Scientist: The target is a SnoaL-like domain-containing protein from leotiomyceta, possibly just one domain of it.

Target sequence: MSHSQAIHRFVEFINSADATIGNEFIHESAEFHVPFDEKPLKGVSGYLEMLGMMRAAFPDIQWSVEQIITEGDKVVLRSKTRGTQTGPFMGFAPSGKGFEIVGMNLFTFANGKIVKEQGLPDLFGILVQIGAVKIPL

Starting binder: MEIPLTEESIRLILKVLYPELVFYDSEFRREIIRKYAEQVEKNPELRETFESLLRFVIERRRRRR

The predicted pose of the binder on its target:
């Protein structure tokens, strides 16, 4: 499985939350960095915990691949994410509003498996679009 | 009791919202944090937003210690 094929499979994994898909290409101790935690999430189960939080707020959330760039053991995924807020998110009440953001994530591979992911999520973009960030100016 | 909105806690929330801040010049970064602290003090709705975010982040980090 090429690194590019693994990233397409990763998007299938996060869109399904199916651990058996993730187990094919994610190292047991893979580190997934998220902005609200000091320590990275670990492995498939750690990532699924974060997905559970997202799906509780946005049950229809979906990711799509826009671009994949590969160099050695590194892969950059440019993705699009969309969802509708029907549950609480980060302490904000359900809004019924949708969002659409672009994400950029850097994946590191070792021995054909993902061992690290770090990204620049557009969390502010989500919060603005669902109305959680308001400026009464 | 409320968690206080100090400059340090505002810095934490801004790093969560804008993780790219670490790539900016340190003087520019400090200016951004200071301006947001001023806006939070002057704007009750923004203060409520930052308090909610801070509460969420602190609670999540406690659970994951």
């Amino acid at each position: 499985m090429s690194h590019s094929q693994a990233i397409h499979r990763f998007v299938e994994f996060i869109n399904s939350a199916d651990a058996t898909i993730g187990n094919e290409f994610i190292h047991e101790s893979a580190e997934f960095h998220v902005p609200f935690d000091e320590k990275p999430l670990k492995g498939v189960s750690g990532y699924l915990e974060m997905l559970g939080m997202m799906r509780a707020a946005f049950p229809d959330i979906q990711w799509s691949v826009e671009q994949i760039i590969t160099e050695g053991d590194k892969v950059v995924l440019r993705s699009k994410t969309r969802g509708t807020q029907t549950g609480p998110f980060m302490g904000f009440a359900p809004s019924g509003k949708g969002f659409e953001i672009v994400g950029m994530n850097l994946f590191t591979f070792a021995n054909g498996k993902i061992v690290k992911e770090q990204g620049l999520p557009d969390l502010f973009g989500i919060l603005v679009q669902i109305g959680a960030v308001k400026i009464p100016l | 009791m409320e968690i206080p909105l100090t400059e340090e806690s505002i810095r934490l929330i801004l790093k969560v919202l804008y993780p790219e801040l670490v790539f900016y010049d340190s003087e520019f970064r400090r200016e951004i944090i200071r301006k947001y602290a001023e806006q939070v003090e002057k704007n009750p709705e923004l203060r409520e937003t930052f308090e909610s975010l801070l509460r969420f982040v602190i609670e999540r980090r406690r659970r994951r210690r």

All structures and binding changes here are computed, and none is confirmed by measurement.

The first trial puts tryptophan in place of Ser52 and tyrosine in place of Arg61 in the binder's fourth helix. Neither has known contacts, since the starting design can't be placed reliably on the target. Is predicted binding weaker or stronger?

Colleague: Weaker. The variant can't be placed reliably either, so no contacts explain why.

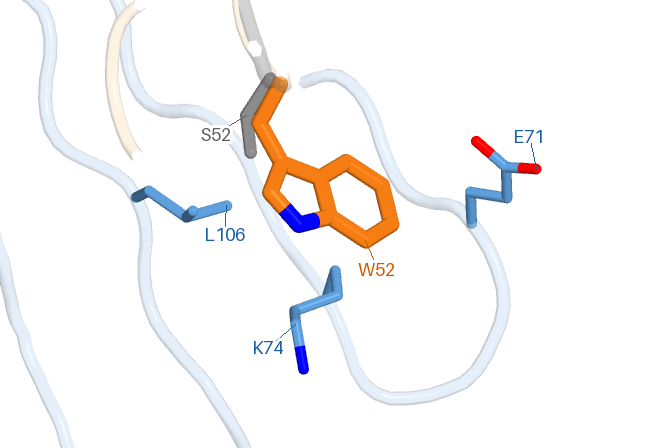
Tryptophan in place of Ser52 near target Glu71, Lys74 and Leu106, with the old binder laid onto the new pose (old side chain gray, new orange, target blue). The close-ups each come from a single predicted structure, whose polar contacts are dashed; a bond that most other predictions lack is treated as absent in the text.

Scientist: What's the predicted effect of glutamine in place of Phe56 with tryptophan in place of Arg60, in that same helix?

Colleague: Negative. The binding position remains uncertain, and neither substitution can be singled out.

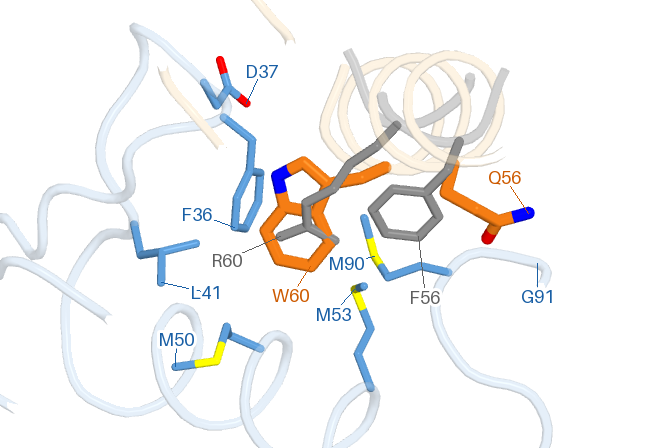
Glutamine in place of Phe56 and tryptophan in place of Arg60, with target Phe36, Asp37, Met53 and Met90.

Scientist: Would you expect glycine in place of Arg60, alone, to loosen the hold?

Colleague: Yes, it's predicted to loosen, again without a trustworthy pose. Glycine removes a charge and tends to destabilize helices, and either might matter.

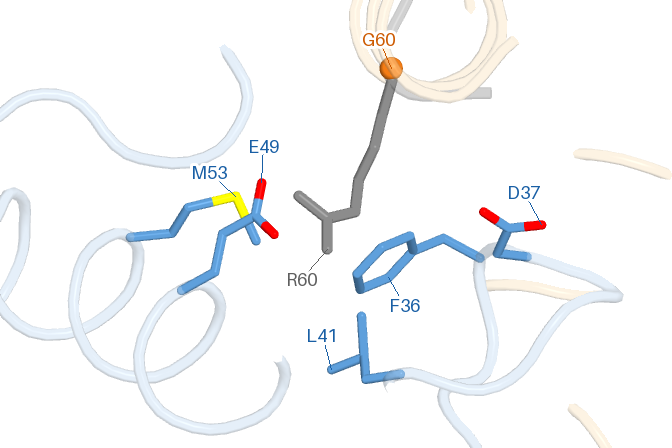
Glycine in place of Arg60, with target Phe36, Asp37 and Glu49.

Scientist: Take methionine in place of Tyr18, in a binder loop, with tryptophan in place of Phe56. Their original contacts are unknown too. Does that help or hurt in the model?

Colleague: It helps, and a definite pose emerges. Trp56 lies against target Phe36, Met53, Met90 and Gly91, while Met18 finds no lasting partner. The broad indole ring plausibly suits that nonpolar patch, though the substitutions aren't tested separately. Both are carried forward.

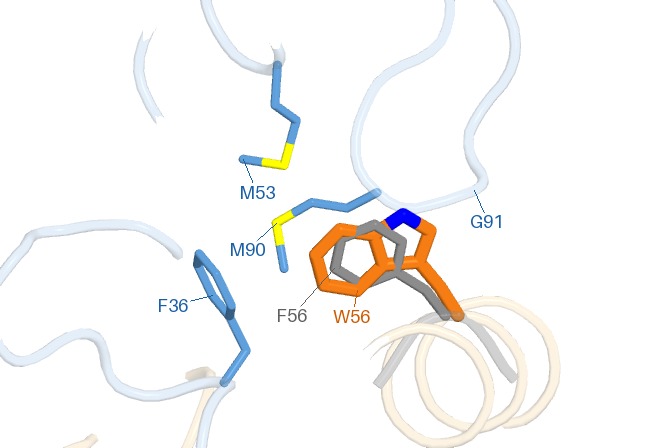
Tryptophan in place of Phe56, with target Phe36, Met53, Met90 and Gly91.

Scientist: Now threonine in place of Val16 and glutamate in place of Arg61. Val16, in the first helix, touches target Phe36. Arg61 hydrogen-bonds to Phe36's backbone and forms a salt bridge with target Glu38. Tell me plainly, does this help or harm predicted binding?

Colleague: It harms it greatly, and the pose becomes unreliable. Glutamate may repel Glu38, and threonine brings a hydroxyl to a nonpolar contact. Either could be responsible.

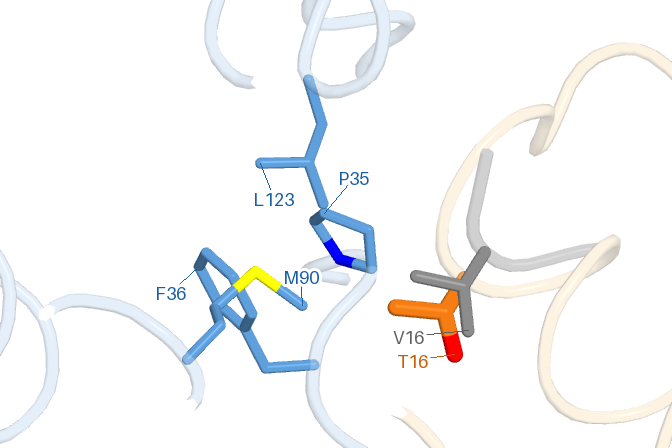
Threonine in place of Val16, with target Pro35, Phe36 and Met90.

Scientist: Leu53, in the fourth helix, rests against target Met90 and Phe92. With proline in place of Leu53, is modelled binding weaker or stronger?

Colleague: Neither, so it isn't kept. Proline usually strains a helix, but here it retains both partners. Binder Leu17 gains contacts with target Met90 and Phe124, while binder Thr49 loses target Phe92 and Ala132. Those shifts may cancel.

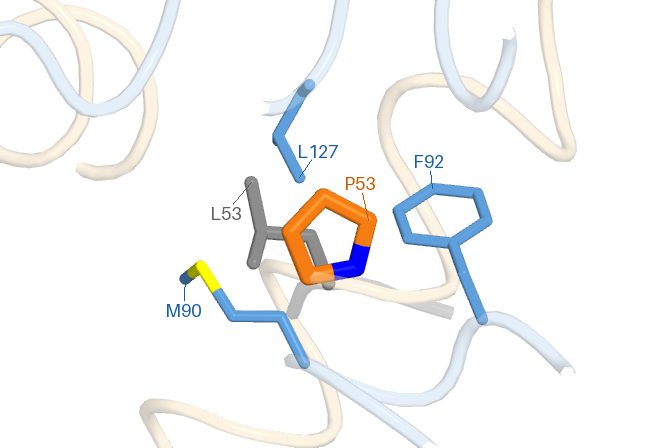
Proline in place of Leu53, with target Met90, Phe92 and Leu127.

Scientist: What's the computed effect of tyrosine in place of Val16, the binder residue against target Phe36?

Colleague: Strongly negative, with no dependable pose left. Tyrosine may be too bulky. Given the threonine variant, I'd infer a preference for something small and nonpolar.

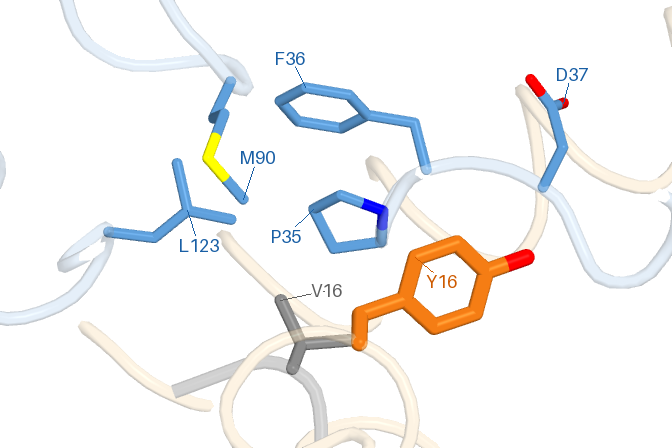
Tyrosine in place of Val16, with target Pro35, Phe36 and Leu123.

Scientist: Binder Gln39, in the third helix, has no consistent target contact. Would you expect methionine in place of Gln39 to loosen the hold?

Colleague: No, it's predicted to tighten, and this becomes the best design so far. Met39 just grazes target Pro136, which binder Asn43 now also meets. A nonpolar side chain may suit the proline ring, though so light a contact is a thin explanation.

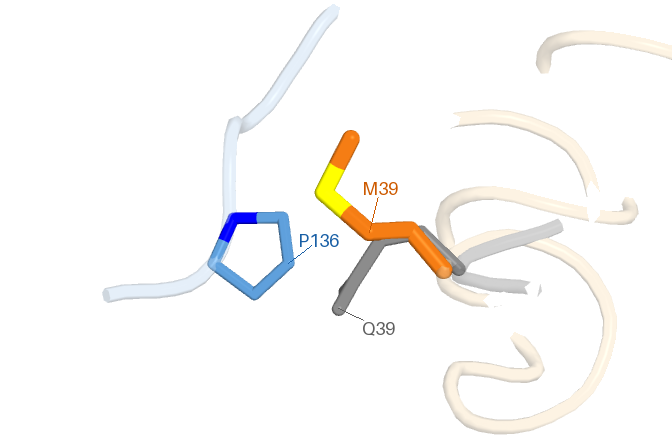
Methionine in place of Gln39, with target Pro136.

Scientist: Next is serine in place of Thr49 with tyrosine in place of Trp56, both in the fourth helix. Thr49 touches target Phe92 and Val133 and hydrogen-bonds to Ala132's backbone. Trp56 covers target Phe36, Met53 and Met90. Do they help or hurt the prediction?

Colleague: Neither, and they aren't kept. Ser49 preserves threonine's contacts, but the smaller Tyr56 loses target Met53, and binder Arg61 loses its hydrogen bond to Phe36. Opposing effects could be hidden here.

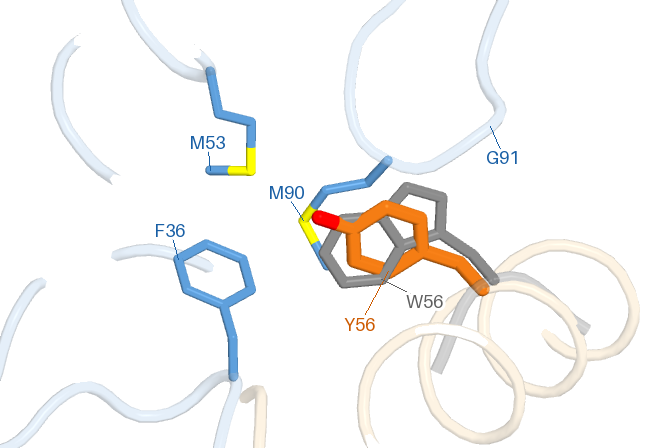
Tyrosine in place of Trp56, with target Phe36, Met53 and Met90.

Scientist: Binder Arg60 leans on target Phe36 and forms a salt bridge with Asp37. Does tyrosine in place of Arg60 help or harm computed binding?

Colleague: It harms it. Tyrosine touches both residues but can't make the salt bridge, and binder Arg61 loses its own with Glu38. This acidic loop seems to want positive charge, consistent with the earlier Arg60 replacements.

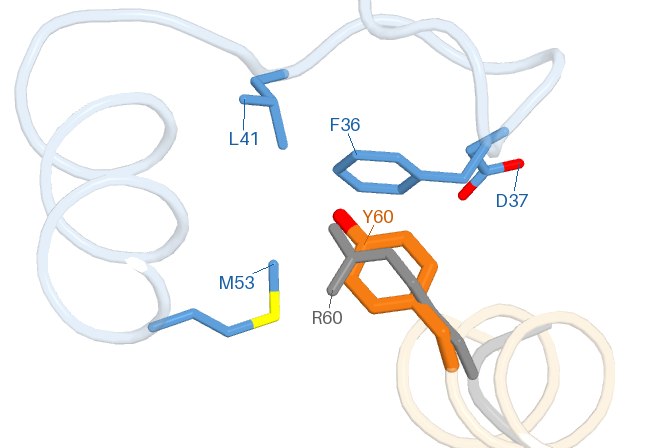
Tyrosine in place of Arg60, with target Phe36 and Asp37.

Scientist: Arg64, near the binder's end, also pairs with target Asp37. With tryptophan in place of Arg64, is predicted binding weaker or stronger?

Colleague: Weaker. Tryptophan meets target Glu49 instead, and Arg61's backbone hydrogen bond to Phe36 disappears. The new contact probably can't compensate for the lost charge pair.

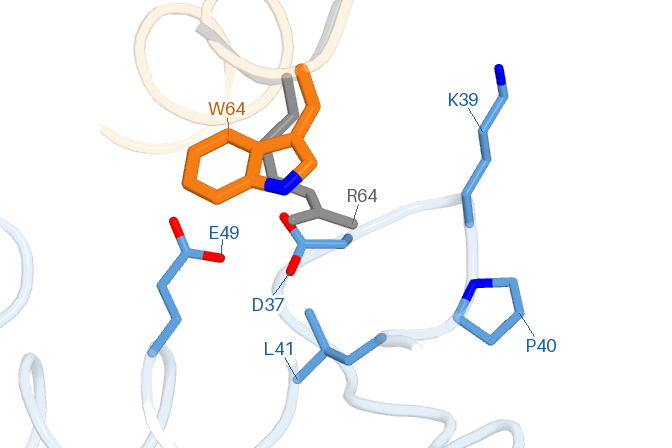
Tryptophan in place of Arg64, with target Asp37, Lys39 and Glu49.

Scientist: Binder Ser52 only brushes target Phe92. What's the modelled effect of threonine in place of Ser52?

Colleague: Positive, so it's kept. Thr52 sits against target Gly91 and Phe92, and binder Arg60 gains a salt bridge with target Glu49. The added methyl probably fills a small gap. Tryptophan here fared worse, but alongside another substitution and without a reliable pose.

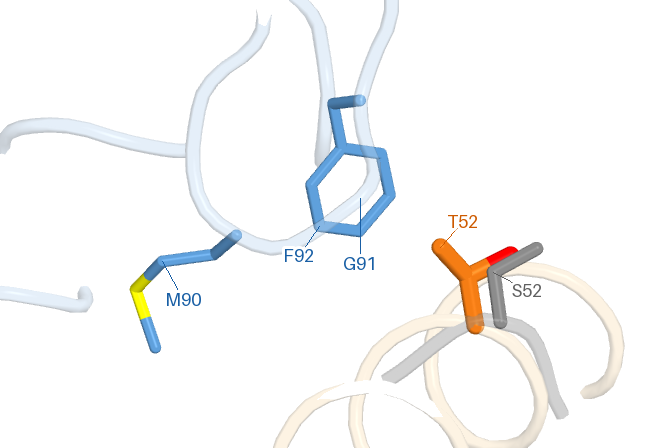
Threonine in place of Ser52, with target Met90, Gly91 and Phe92.

Scientist: Pro19, in the binder's second helix, nestles against target Pro35 and Leu120. Would you expect methionine in place of Pro19 to loosen the hold?

Colleague: Yes, the prediction is much weaker, and the pose is no longer credible. Proline's compact ring may both fit that spot and set the turn into the helix, which flexible methionine wouldn't do.

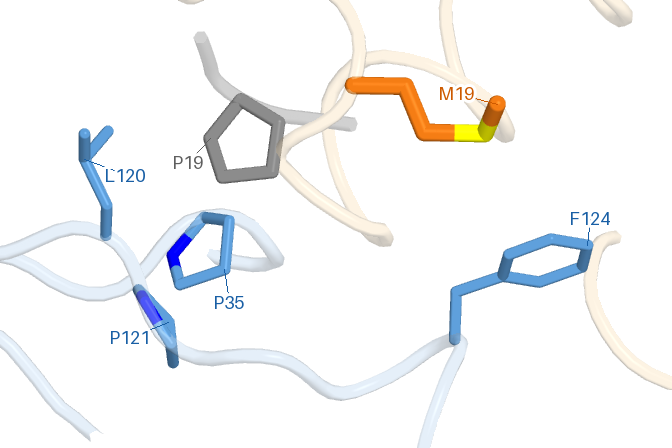
Methionine in place of Pro19, laid onto the earlier design's pose, with target Pro35, Leu120 and Phe124.

Scientist: Consider tyrosine in place of Glu20 with lysine in place of Leu53. Glu20, in the second helix, touches target Leu120, and Leu53 now meets target Met90, Phe92 and Leu127. Does the pair help or hurt predicted binding?

Colleague: It hurts badly, leaving the placement uncertain. Lysine would put charge in a hydrophobic patch, and tyrosine might crowd its neighbours. This trial can't separate them.

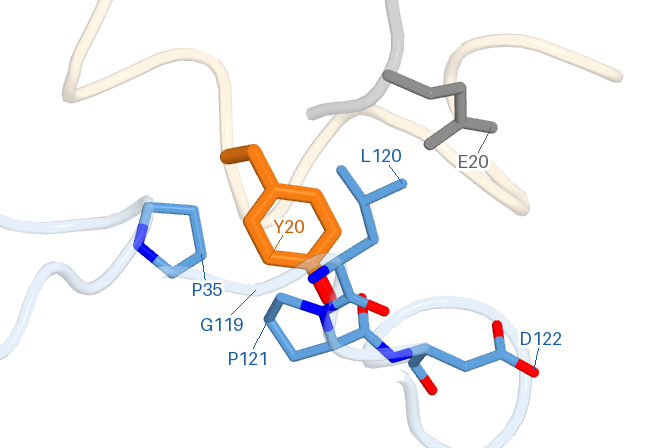
Tyrosine in place of Glu20, laid onto the earlier design's pose, with target Pro35, Leu120 and Asp122.

Scientist: In the best design so far, Thr49 touches target Phe92 and hydrogen-bonds to Ala132's backbone. Tell me plainly whether serine in place of Thr49, alone, helps or harms in the model.

Colleague: It helps, and it's carried forward. Serine keeps both interactions and adds target Val133. Binder Met18 reaches target Phe124 and Trp56 regains Gly91, though Leu53 loses Leu127. Dropping the methyl may let the helix settle better. Tyr56 might have masked this earlier, but that design also lacked Thr52.

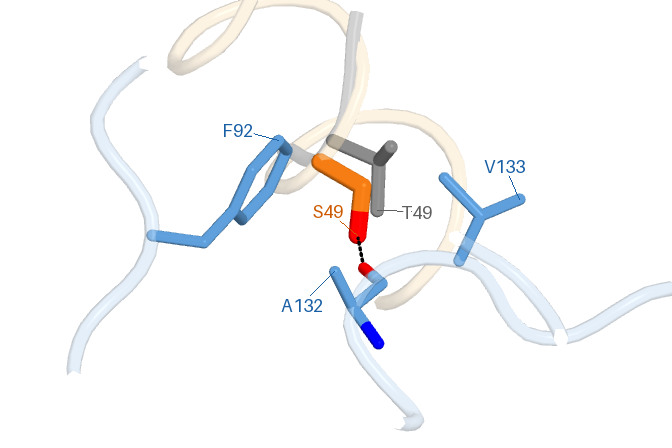
Serine in place of Thr49, with target Phe92, Ala132 and Val133.

Scientist: With isoleucine in place of Leu53, which lies against target Met90 and Phe92, is predicted binding weaker or stronger?

Colleague: Neither, so leucine stays. Isoleucine keeps Phe92 and trades Met90 for Leu127, while binder Val16 shifts from target Phe36 to Pro35. As with proline, a different nonpolar shape seems tolerated.

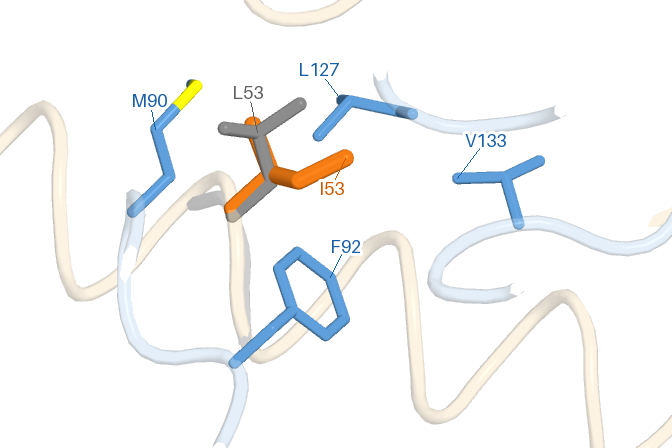
Isoleucine in place of Leu53, with target Met90, Phe92 and Leu127.

Scientist: Which design is best overall?

Colleague: The one carrying Met18, Met39, Ser49, Thr52 and Trp56. It's predicted to bind far better than the starting design, with a confidently modelled interface.

Final binder: MEIPLTEESIRLILKVLMPELVFYDSEFRREIIRKYAEMVEKNPELRESFETLLRWVIERRRRRR

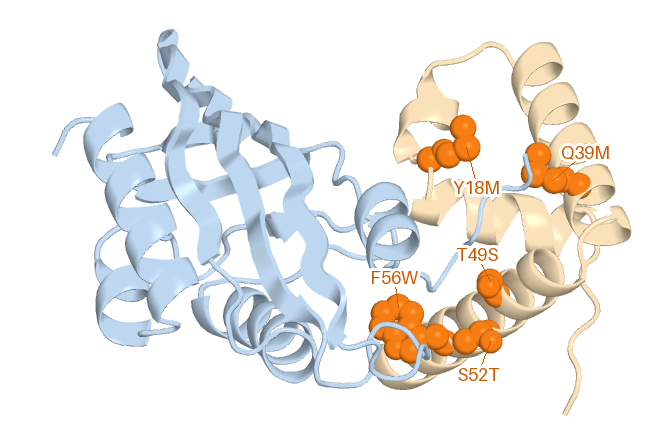
The final complex, with the target pale blue, the binder pale orange and side chains that differ from the start as orange spheres.

Scientist: What does this target want from a binder?

Colleague: The predictions favor a nonpolar core with positive charge beside it. The binder's fourth helix supplies much of both: a large aromatic at 56 against target Phe36, Met53, Met90 and Gly91, a nonpolar residue at 53, and threonine at 52 against Phe92. Position 49 suits a small hydroxyl residue that hydrogen-bonds to target Ala132. Arginines at 60, 61 and 64 pair with target Asp37 and Glu38.

Elsewhere, they favor compact Val16 and Pro19 against target Phe36, Pro35 and Leu120. Binder Leu17 and Met18 meet target Phe124, and Met39 joins Asn43 and Leu46 around target Pro136.

They argue against bulk at 16, replacing Pro19 and giving up those arginines. Less certainly, since these substitutions come only in pairs, they disfavor polar or charged residues at 16, 53 and 56.